Side-chain replacements in an antibody Fv designed against Upf2

A largely helical surface that mixes nonpolar and charged side chains poses a chemical problem: a binder must cover the nonpolar groups while compensating the polar ones for the water they lose. An antibody Fv faced such a site on nonsense-mediated mRNA decay protein 2 (Upf2) from Schizosaccharomyces pombe. Every structure and effect on binding described here was computed, not measured.

Target sequence: LKKNTAFMKRCKSSLTSENYDSFIKEIKTLSLKKFIPEITAAIVEGMMKCKATKDILSSVKIVWALNLRFSTAFTGPMLANLYCALYPNPGYSLCHESYFELKQNENEVSEKDRSSHLLKVRPLLRFLIEFWLNGVVGTPEDFVSYLPSTDSNDKKFRKPWFEEQNLKKPLVVLLFNDLMDTRFGFLLLPVLTSLVRTFSCELFTTEDFEDKETLELVNRLNPVVWRTYLRKSLNSYVDKLE

Starting design: VH: EVQLVQSGAEVKKPGASVKVSCKASGYTFTDYYIHWVRQAPGQGLEWIGYIWPYQGWTDYNEKFKGRATLTADTSTSTAYLELSSLRSEDTAVYYCARSAVFTEYYFDYWGQGTLVTVSS VL: DIVMTQSPDSLAVSLGERATINCKSSESVLYSSNRKNYLAWYQQKPGQPPKLLIYWASTRESGVPDRFSGSGSGTDFTLTISSLQAEDVAVYYCQQYYDYPTFGQGTKVEIK

A model of the two together, with the target as the first chain:
């Protein structure tokens, strides 16, 4: 149907606040169930094109509307696609220059490939944190069953996050451990700096907030023990910069 | 400490182009965005666009698309604004300003400003 | 574009007295996910560039005196100078960064 094709095209290129009302109407009225695989791929692509906070908020609300209609049938594949876009080579830290391992033998990563990855990483990391704050995802357990799998080779395409001991840890703790990995330099420092400034209360503050609603949410999603751990990790990261 | 030092005043005729420079020091140039904001005499502030020097990523106020070009030279830690097809209403002080990367576009440090005068 | 409107355009206040500047946005700049208001305040003295005073509507930038405070949420914001000093004579601008940056028209503060 032309309307479903247009919907998916807009997901891919036009996740904007101006289109929000149209998206919500279409999510309520169109027969989208057969197209969930295409919609999840299109939305992840669209998220990489968002540049202003207003459009990020609209996109999160659109994702939430799809979650309300389709539940885990939508959010599972969407989070799996987001993860795979963020970690095309998940055996490596985001901060490893060989992260882009586009060839089998650790060949040089071109400056173009590095730049392309950094363009993806910025919005995808922001959206992952936004989805965590909005309850779309809490832990790796929420989407592990939707990741591509094969027998022995699956371990090469997954972070340790999906091992039993890590499946129930807050996703942001696992993510920020990876972002603050200094063994391979400071490749993502500009992105880390921006995320820290935006989400410092939710990730690193060990004291009570004045906003009790935010405090209740943050304590549920990222208890103080984990915020204390992340603060120590951030302090260590900053010390290594000098 | 952090400094943004801009090039000197310019006088131009309508239809010409101007290129203003902004040299950054005291911080890692590629870790932050450089924005350009202008202020006509006795008027308020108008955002032109930004550049991320690390990757050359730019974005522009629609009003200036097609006329404004933002570039950066990471070897000299210098950002540039080029504005073409100048008109008298482009007479303004042009500022460079720094922000964190990605969506947090408030400006913690500003250059001293460059007066561009467009007159026939 | 999100239009920022300040009031008053000009304000005369006695030394040591309280100055209050209002800023209204045409759309909410409150981002519900992180509950932050994407609003900043700047001070601009004659012949100088703007200087950041407040971000996130109420967070003071390092080195800004305690007499400057920001408040408000959503569409309505206020910058308060609790005890006006001679060096506070300036034009004050609000700025949203919820979308691409736009500024208020400015409020000139003078000593009465």
């Amino acid at each position: 149907l032309k309307k479903n094709t247009a919907f998916m095209k807009r997901c891919k290129s036009s996740l904007t606040s101006e289109n929000y009302d149209s998206f919500i109407k279409e999510i309520k009225t169109l027969s989208l169930k057969k197209f969930i695989p295409e919609i999840t791929a299109a939305i992840v692509e669209g998220m990489m094109k968002c540049k202003a906070t207003k459009d990020i908020l609209s996109s999160v609300k659109i994702v939430w509307a799809l979650n309300l209609r389709f539940s885990t049938a939508f959010t599972g594949p969407m989070l799996a696609n987001l993860y795979c876009a963020l970690y095309p080579n998940p055996g490596y830290s985001l901060c490893h220059e060989s992260y882009f391992e586009l060839k089998q033998n650790e060949n040089e990563v071109s400056e173009k490939d590095r730049s392309s990855h950094l363009l993806k990483v910025r919005p995808l990391l922001r959206f992952l944190i936004e989805f965590w704050l909005n309850g779309v995802v809490g832990t790796p357990e929420d989407f592990v069953s939707y990741l591509p799998s094969t027998d022995s080779n699956d371990k090469k395409f997954r972070k340790p996050w999906f091992e039993e001991q890590n499946l129930k840890k807050p996703l942001v703790v696992l993510l920020f451990n990876d972002l603050m990995d200094t063994r391979f330099g400071f490749l993502l420092l500009p992105v880390l700096t921006s995320l820290v400034r935006t989400f410092s209360c939710e990730l690193f503050t060990t004291e009570d907030f004045e906003d009790k609603e935010t405090l209740e949410l943050v304590n549920r999603l990222n208890p103080v023990v984990w915020r204390t751990y992340l603060r120590k990790s951030l302090n260590s990261y900053v010390d290594k910069l000098e | 400490e952090v400094q943004l030092v801009q090039s000197g005043a310019e006088v131009k005729k309508p239809g010409a182009s101007v290129k203003v420079s902004c040299k950054a020091s005291g911080y890692t140039f590629t870790d932050y965005y450089i924005h350009w904001v202008r202020q006509a005499p006795g008027q308020g502030l108008e955002w032109i666009g930004y550049i991320w020097p690390y990757q050359g990523w730019t974005d522009y106020n629609e009003k200036f698309k097609g006329r404004a070009t933002l570039t950066a030279d990471t070897s000299t830690s210098t950002a540039y604004l080029e504005l073409s097809s100048l008109r008298s209403e482009d007479t303004a002080v042009y500022y460079c300003a720094r922000s964190a990367v990605f969506t947090e576009y408030y400006f913690d440090y500003w250059g001293q400003g460059t007066l561009v005068t467009v007159s026939s | 574009d999100i239009v920022m409107t300040q009031s008053p355009d000009s304000l005369a206040v006695s030394l040591g007295e309280r100055a209050t500047i209002n800023c209204k946005s045409s759309e909410s700049v409150l981002y519900s996910s992180n509950r932050k208001n994407y609003l900043a305040w700047y001070q601009q003295k004659p012949g100088q560039p703007p200087k950041l005073l407040i971000y996130w509507a109420s967070t003071r930038e390092s080195g800004v005196p305690d007499r400057f405070s920001g408040s408000g949420s959503g569409t309505d914001f206020t910058l308060t100078i609790s005890s006006l000093q001679a060096e506070d004579v300036a034009v004050y601008y609000c700025q949203q960064y919820y979308d691409y940056p736009t500024f208020g028209q400015g409020t000139k503060v003078e000593i009465k």

Residues are numbered sequentially along each chain, not by an antibody convention. The starting design could not be placed reliably on the target, and each variant was made from, and compared with, the best design so far.

The first variant, heavy-chain Q55T/V101L, ranked lower than the start and was set aside. It shortened a polar side chain in CDR-H2 and enlarged an aliphatic one in CDR-H3. Neither design had a dependable binding geometry, so contacts could not explain the result.

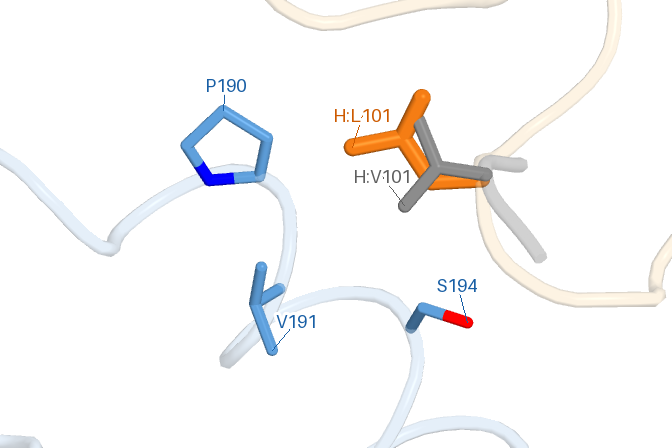
Heavy-chain V101L is shown with target Pro190, Val191 and Ser194, with the old side chain gray, the new one orange and target residues blue. The close-ups each come from a single predicted structure, whose polar contacts are dashed; the text follows the consensus of the predictions, so the two can differ.

Heavy-chain V101L combined with light-chain Y98E was also predicted to impair binding. The latter replacement exchanged an aromatic ring in CDR-L3 for a carboxylate. Placement remained uncertain, the two effects could not be separated, and the starting design was retained.

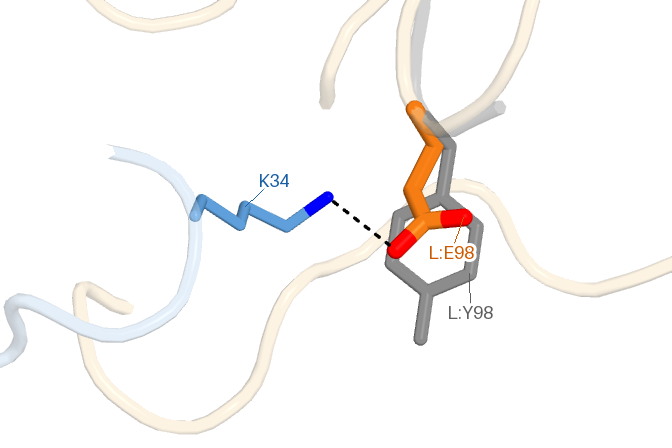
Light-chain Y98E is shown with target Lys34, with the old binder superimposed on the new pose.

Heavy-chain A100Y/V101I ranked far higher and became the best design so far. With these larger CDR-H3 side chains, the Fv adopted a well-defined position. Heavy-chain Tyr100 lay against target Thr193 and Arg197 and hydrogen-bonded to the arginine. Heavy-chain Ile101 met target Pro190 and Val191, while its backbone hydrogen-bonded to target Ser194. Together they probably supplied the nonpolar bulk and polar partners suited to this helix, although neither could be credited alone.

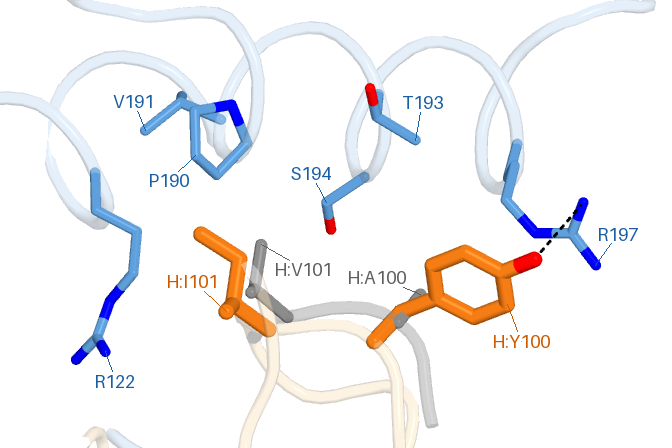
Heavy-chain A100Y/V101I is shown with target Arg122, Pro190, Val191, Thr193, Ser194 and Arg197.

For heavy-chain W52F/Y100A, the predicted effect was strongly negative. Trp52 in CDR-H2 had only grazed target Arg122, whereas heavy-chain Tyr100 had engaged target Thr193 and Arg197. With both reduced in size, the complex was no longer well defined. Removal of the tyrosine was a plausible cause, but the smaller ring at position 52 may have contributed.

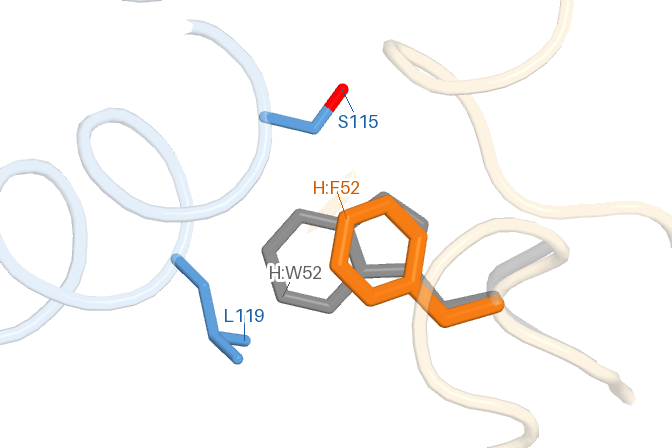
Heavy-chain W52F is shown with target Ser115 and Leu119, with the old binder superimposed on the new pose.

Light-chain Y98H ranked far lower. The tyrosine had rested against target Thr53 and Lys54, with hydrogen bonds joining its backbone to theirs, and the histidine variant had no reliable placement. Because histidine offers the same backbone groups, the larger tyrosine side chain was probably needed to hold this part of CDR-L3 in register.

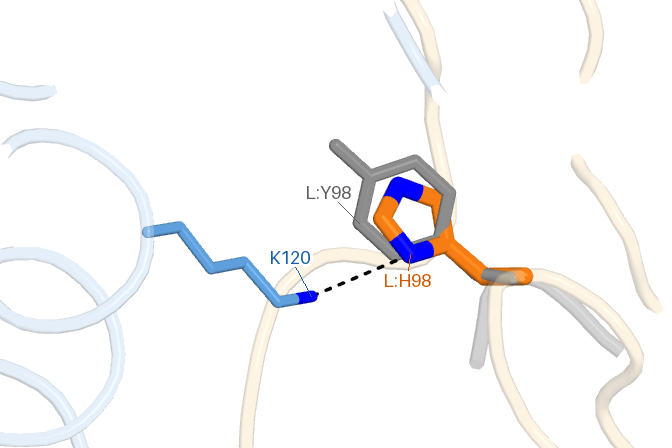
Light-chain Y98H is shown with target Lys120, with the old binder superimposed on the new pose.

Heavy-chain Q55N was predicted to impair binding. Glutamine had packed against target Ser115 and Leu119, which asparagine, one methylene shorter, scarcely reached. Heavy-chain Trp52 and Tyr54 gained contacts nearby, but heavy-chain Phe102 lost its packing against target Pro123 and Arg126, so the cost may have extended into CDR-H3.

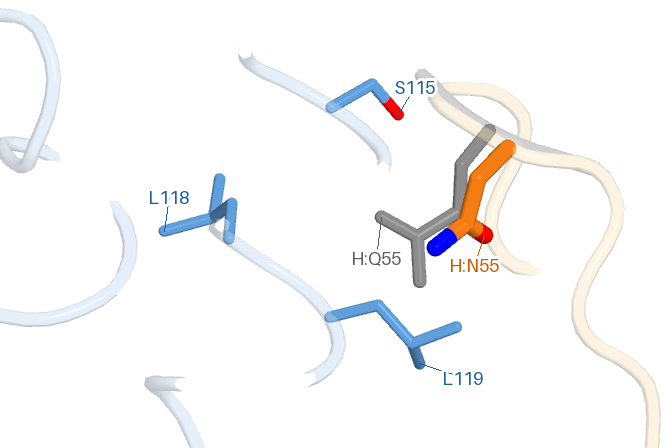
Heavy-chain Q55N is shown with target Ser115, Leu118 and Leu119.

Heavy-chain Q55Y likewise ranked lower. The ring kept the contacts with target Ser115 and Leu119 and added Leu118. Elsewhere, heavy-chain Tyr54 lost that same leucine, and CDR-H3 traded contacts, with Ile101 leaving target Val191 and Phe102 leaving target Pro123 for Val191 and Ser194. The added local packing apparently did not repay this rearrangement.

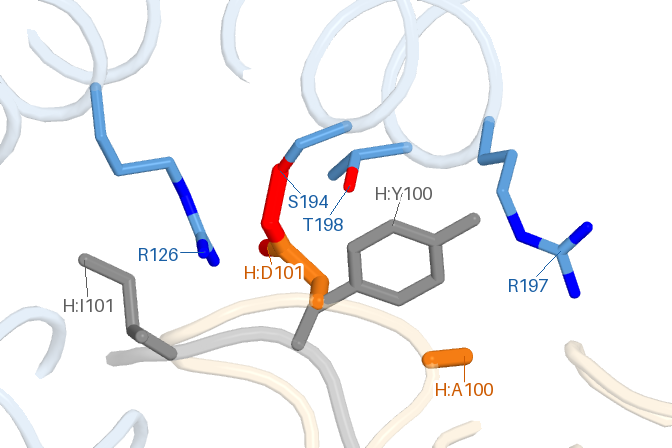
Heavy-chain Y100A/I101D is shown with target Arg126, Ser194, Arg197 and Thr198, with the old binder superimposed on the new pose.



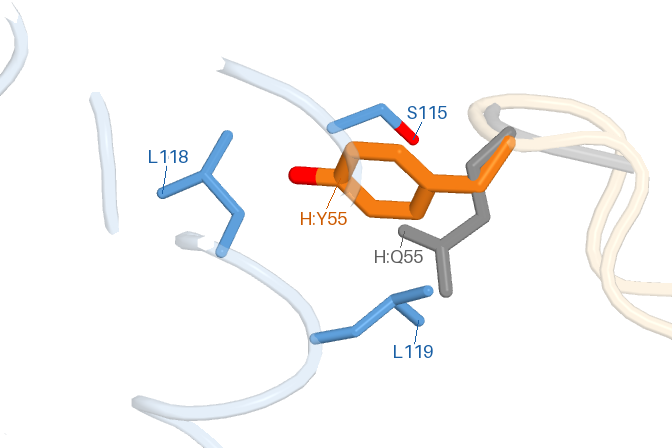
Heavy-chain Q55Y is shown with target Ser115, Leu118 and Leu119.

Heavy-chain Y100A/I101D, tried between Q55N and Q55Y, ranked far lower and could not be placed reliably. It removed the ring that had met target Thr193 and Arg197 and put a carboxylate where isoleucine had met target Pro190 and Val191. Both lost packing and an unsatisfied charge were plausible causes.

The predicted effect of heavy-chain Q55T was positive, and the replacement was carried forward. Threonine kept the contact with target Leu119 but not Ser115. Heavy-chain Ile101 gained target Arg122, while light-chain Tyr100 lost target Ala52; these small shifts did not clearly explain the gain. Q55T had ranked lower when paired with V101L in the starting design, showing how a partner replacement or a different background can mask a benefit.

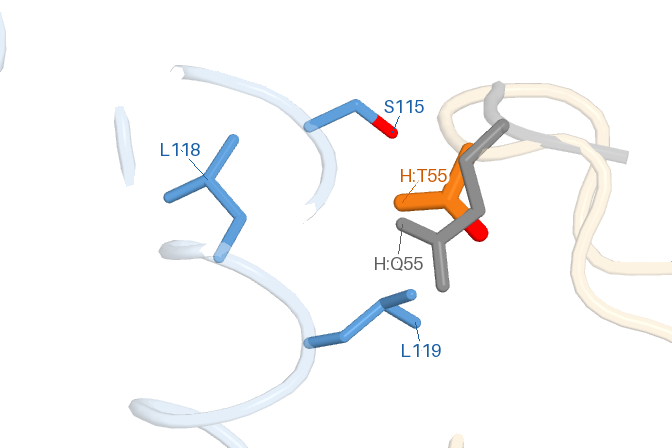
Heavy-chain Q55T is shown with target Ser115, Leu118 and Leu119.

Light-chain Y31F ranked lower than this new best design. The CDR-L1 tyrosine had touched target Thr53, Leu57 and Glu130 and hydrogen-bonded to the glutamate. Phenylalanine, lacking the hydroxyl, lay against target Leu57, Val60 and Lys61. Polar links from heavy-chain Tyr33 to target Arg122 and from heavy-chain Asp59 to target Lys51 also disappeared, suggesting that the hydroxyl helped to seat the wider interface.

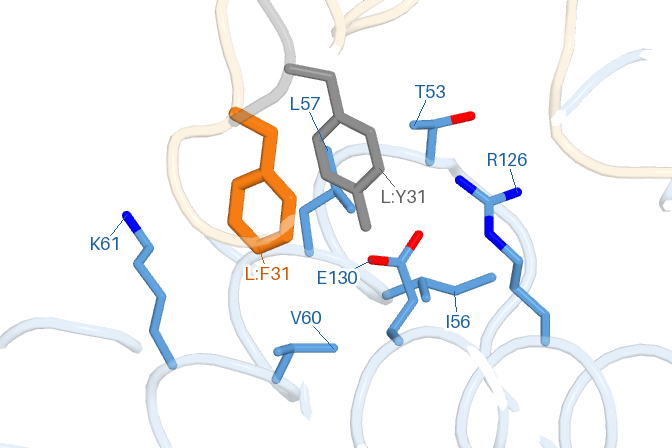
Light-chain Y31F is shown with target Thr53, Ile56, Leu57, Val60, Lys61, Arg126 and Glu130.

Heavy-chain W57D was predicted to improve binding greatly and was kept. The CDR-H2 tryptophan had leaned on target Lys51 and Leu119. Aspartate preserved the leucine contact and formed salt bridges with target Lys51 and Arg122. That lysine also gained a hydrogen bond to the backbone of heavy-chain Thr58, although it lost its salt bridge to heavy-chain Asp59. A compact anion probably suited these basic neighbors better than an indole did.

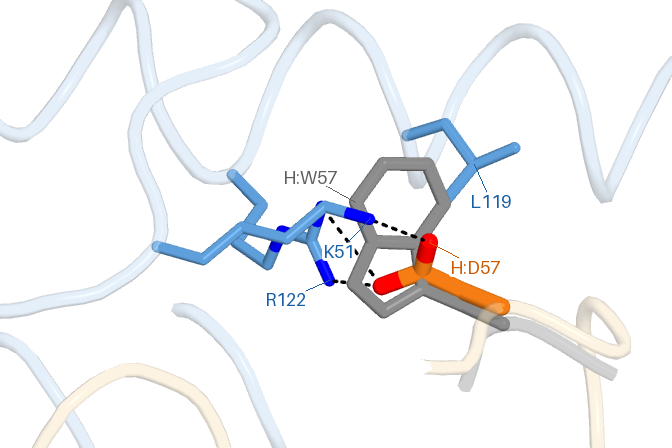
Heavy-chain W57D is shown with target Lys51, Leu119 and Arg122.

Heavy-chain D31Q/T55N left the ranking essentially unchanged and was not adopted. In CDR-H1, glutamine touched target Pro190 as aspartate had. At position 55, threonine had by now been contacting target Ser115, Leu118 and Leu119, and asparagine kept only Leu119. Hydrogen bonds were both gained and lost elsewhere, and the changes may have offset one another.

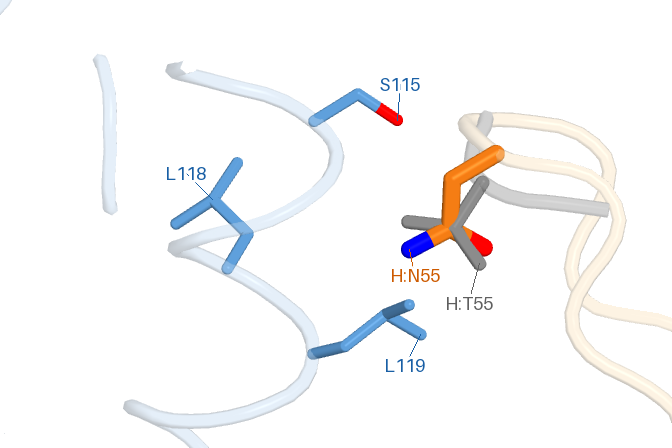
Heavy-chain T55N is shown with target Ser115, Leu118 and Leu119.

For heavy-chain T55H, the predicted effect was neutral, so threonine stayed. Histidine retained target Ser115 and Leu119 but not Leu118. A new hydrogen bond from heavy-chain Tyr54 to target Arg114 may have helped to compensate.

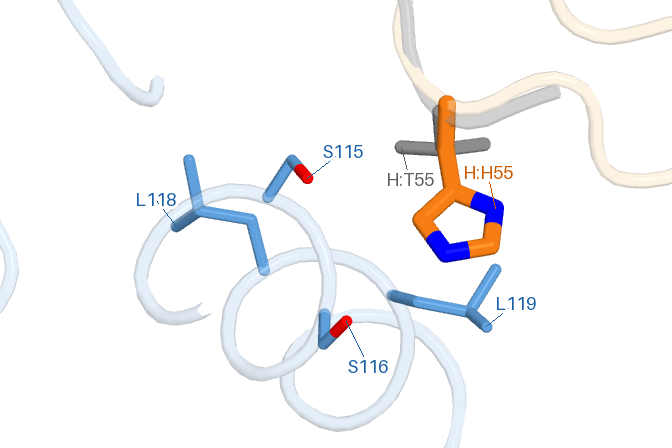
Heavy-chain T55H is shown with target Ser115, Ser116, Leu118 and Leu119.

Light-chain N34R ranked about level with the best design so far and was not kept. Like asparagine, the CDR-L1 arginine hydrogen-bonded to the backbone of target Thr198 and touched Phe199. It added a salt bridge to target Glu202, whose value was perhaps cancelled by the cost of desolvating and ordering a long, charged side chain.

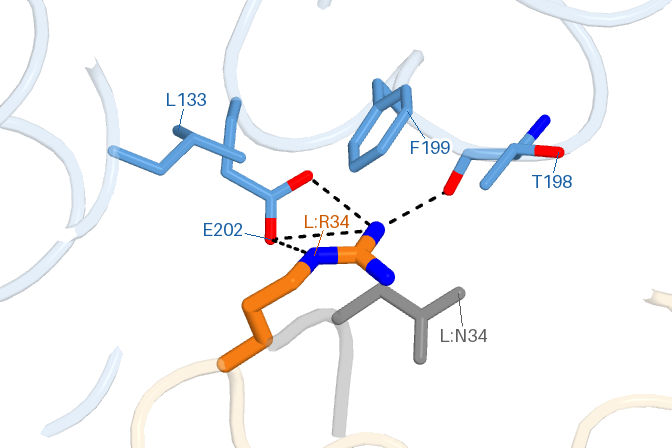
Light-chain N34R is shown with target Leu133, Thr198, Phe199 and Glu202.

The best design overall carried heavy-chain Q55T/W57D/A100Y/V101I and an unchanged light chain. It ranked far higher than the start, and its interface was predicted with confidence.

Final design: VH: EVQLVQSGAEVKKPGASVKVSCKASGYTFTDYYIHWVRQAPGQGLEWIGYIWPYTGDTDYNEKFKGRATLTADTSTSTAYLELSSLRSEDTAVYYCARSYIFTEYYFDYWGQGTLVTVSS VL: DIVMTQSPDSLAVSLGERATINCKSSESVLYSSNRKNYLAWYQQKPGQPPKLLIYWASTRESGVPDRFSGSGSGTDFTLTISSLQAEDVAVYYCQQYYDYPTFGQGTKVEIK

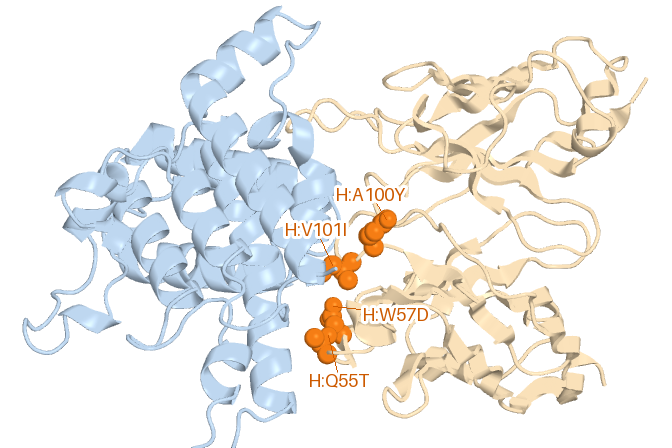
The final complex is shown with the target pale blue, the binder pale orange and the side chains of heavy-chain Q55T/W57D/A100Y/V101I as orange spheres.

The predictions favored a binder with heavy-chain Tyr100 and aliphatic Ile101 together against the target helix that includes Pro190 to Arg197, and a small acidic residue at heavy-chain position 57 to pair with target Lys51 and Arg122. They also favored light-chain Tyr98 against target Thr53 and Lys54, and light-chain Tyr31 with its hydroxyl bonded to target Glu130. Threonine suited heavy-chain position 55, although histidine did about as well once Asp57 was present, and an extra salt bridge from light-chain position 34 brought no advantage. The changes to avoid were those that gave up either of these light-chain tyrosines, or that cut heavy-chain Tyr100 back to alanine alongside a smaller ring at position 52 or an acid at position 101.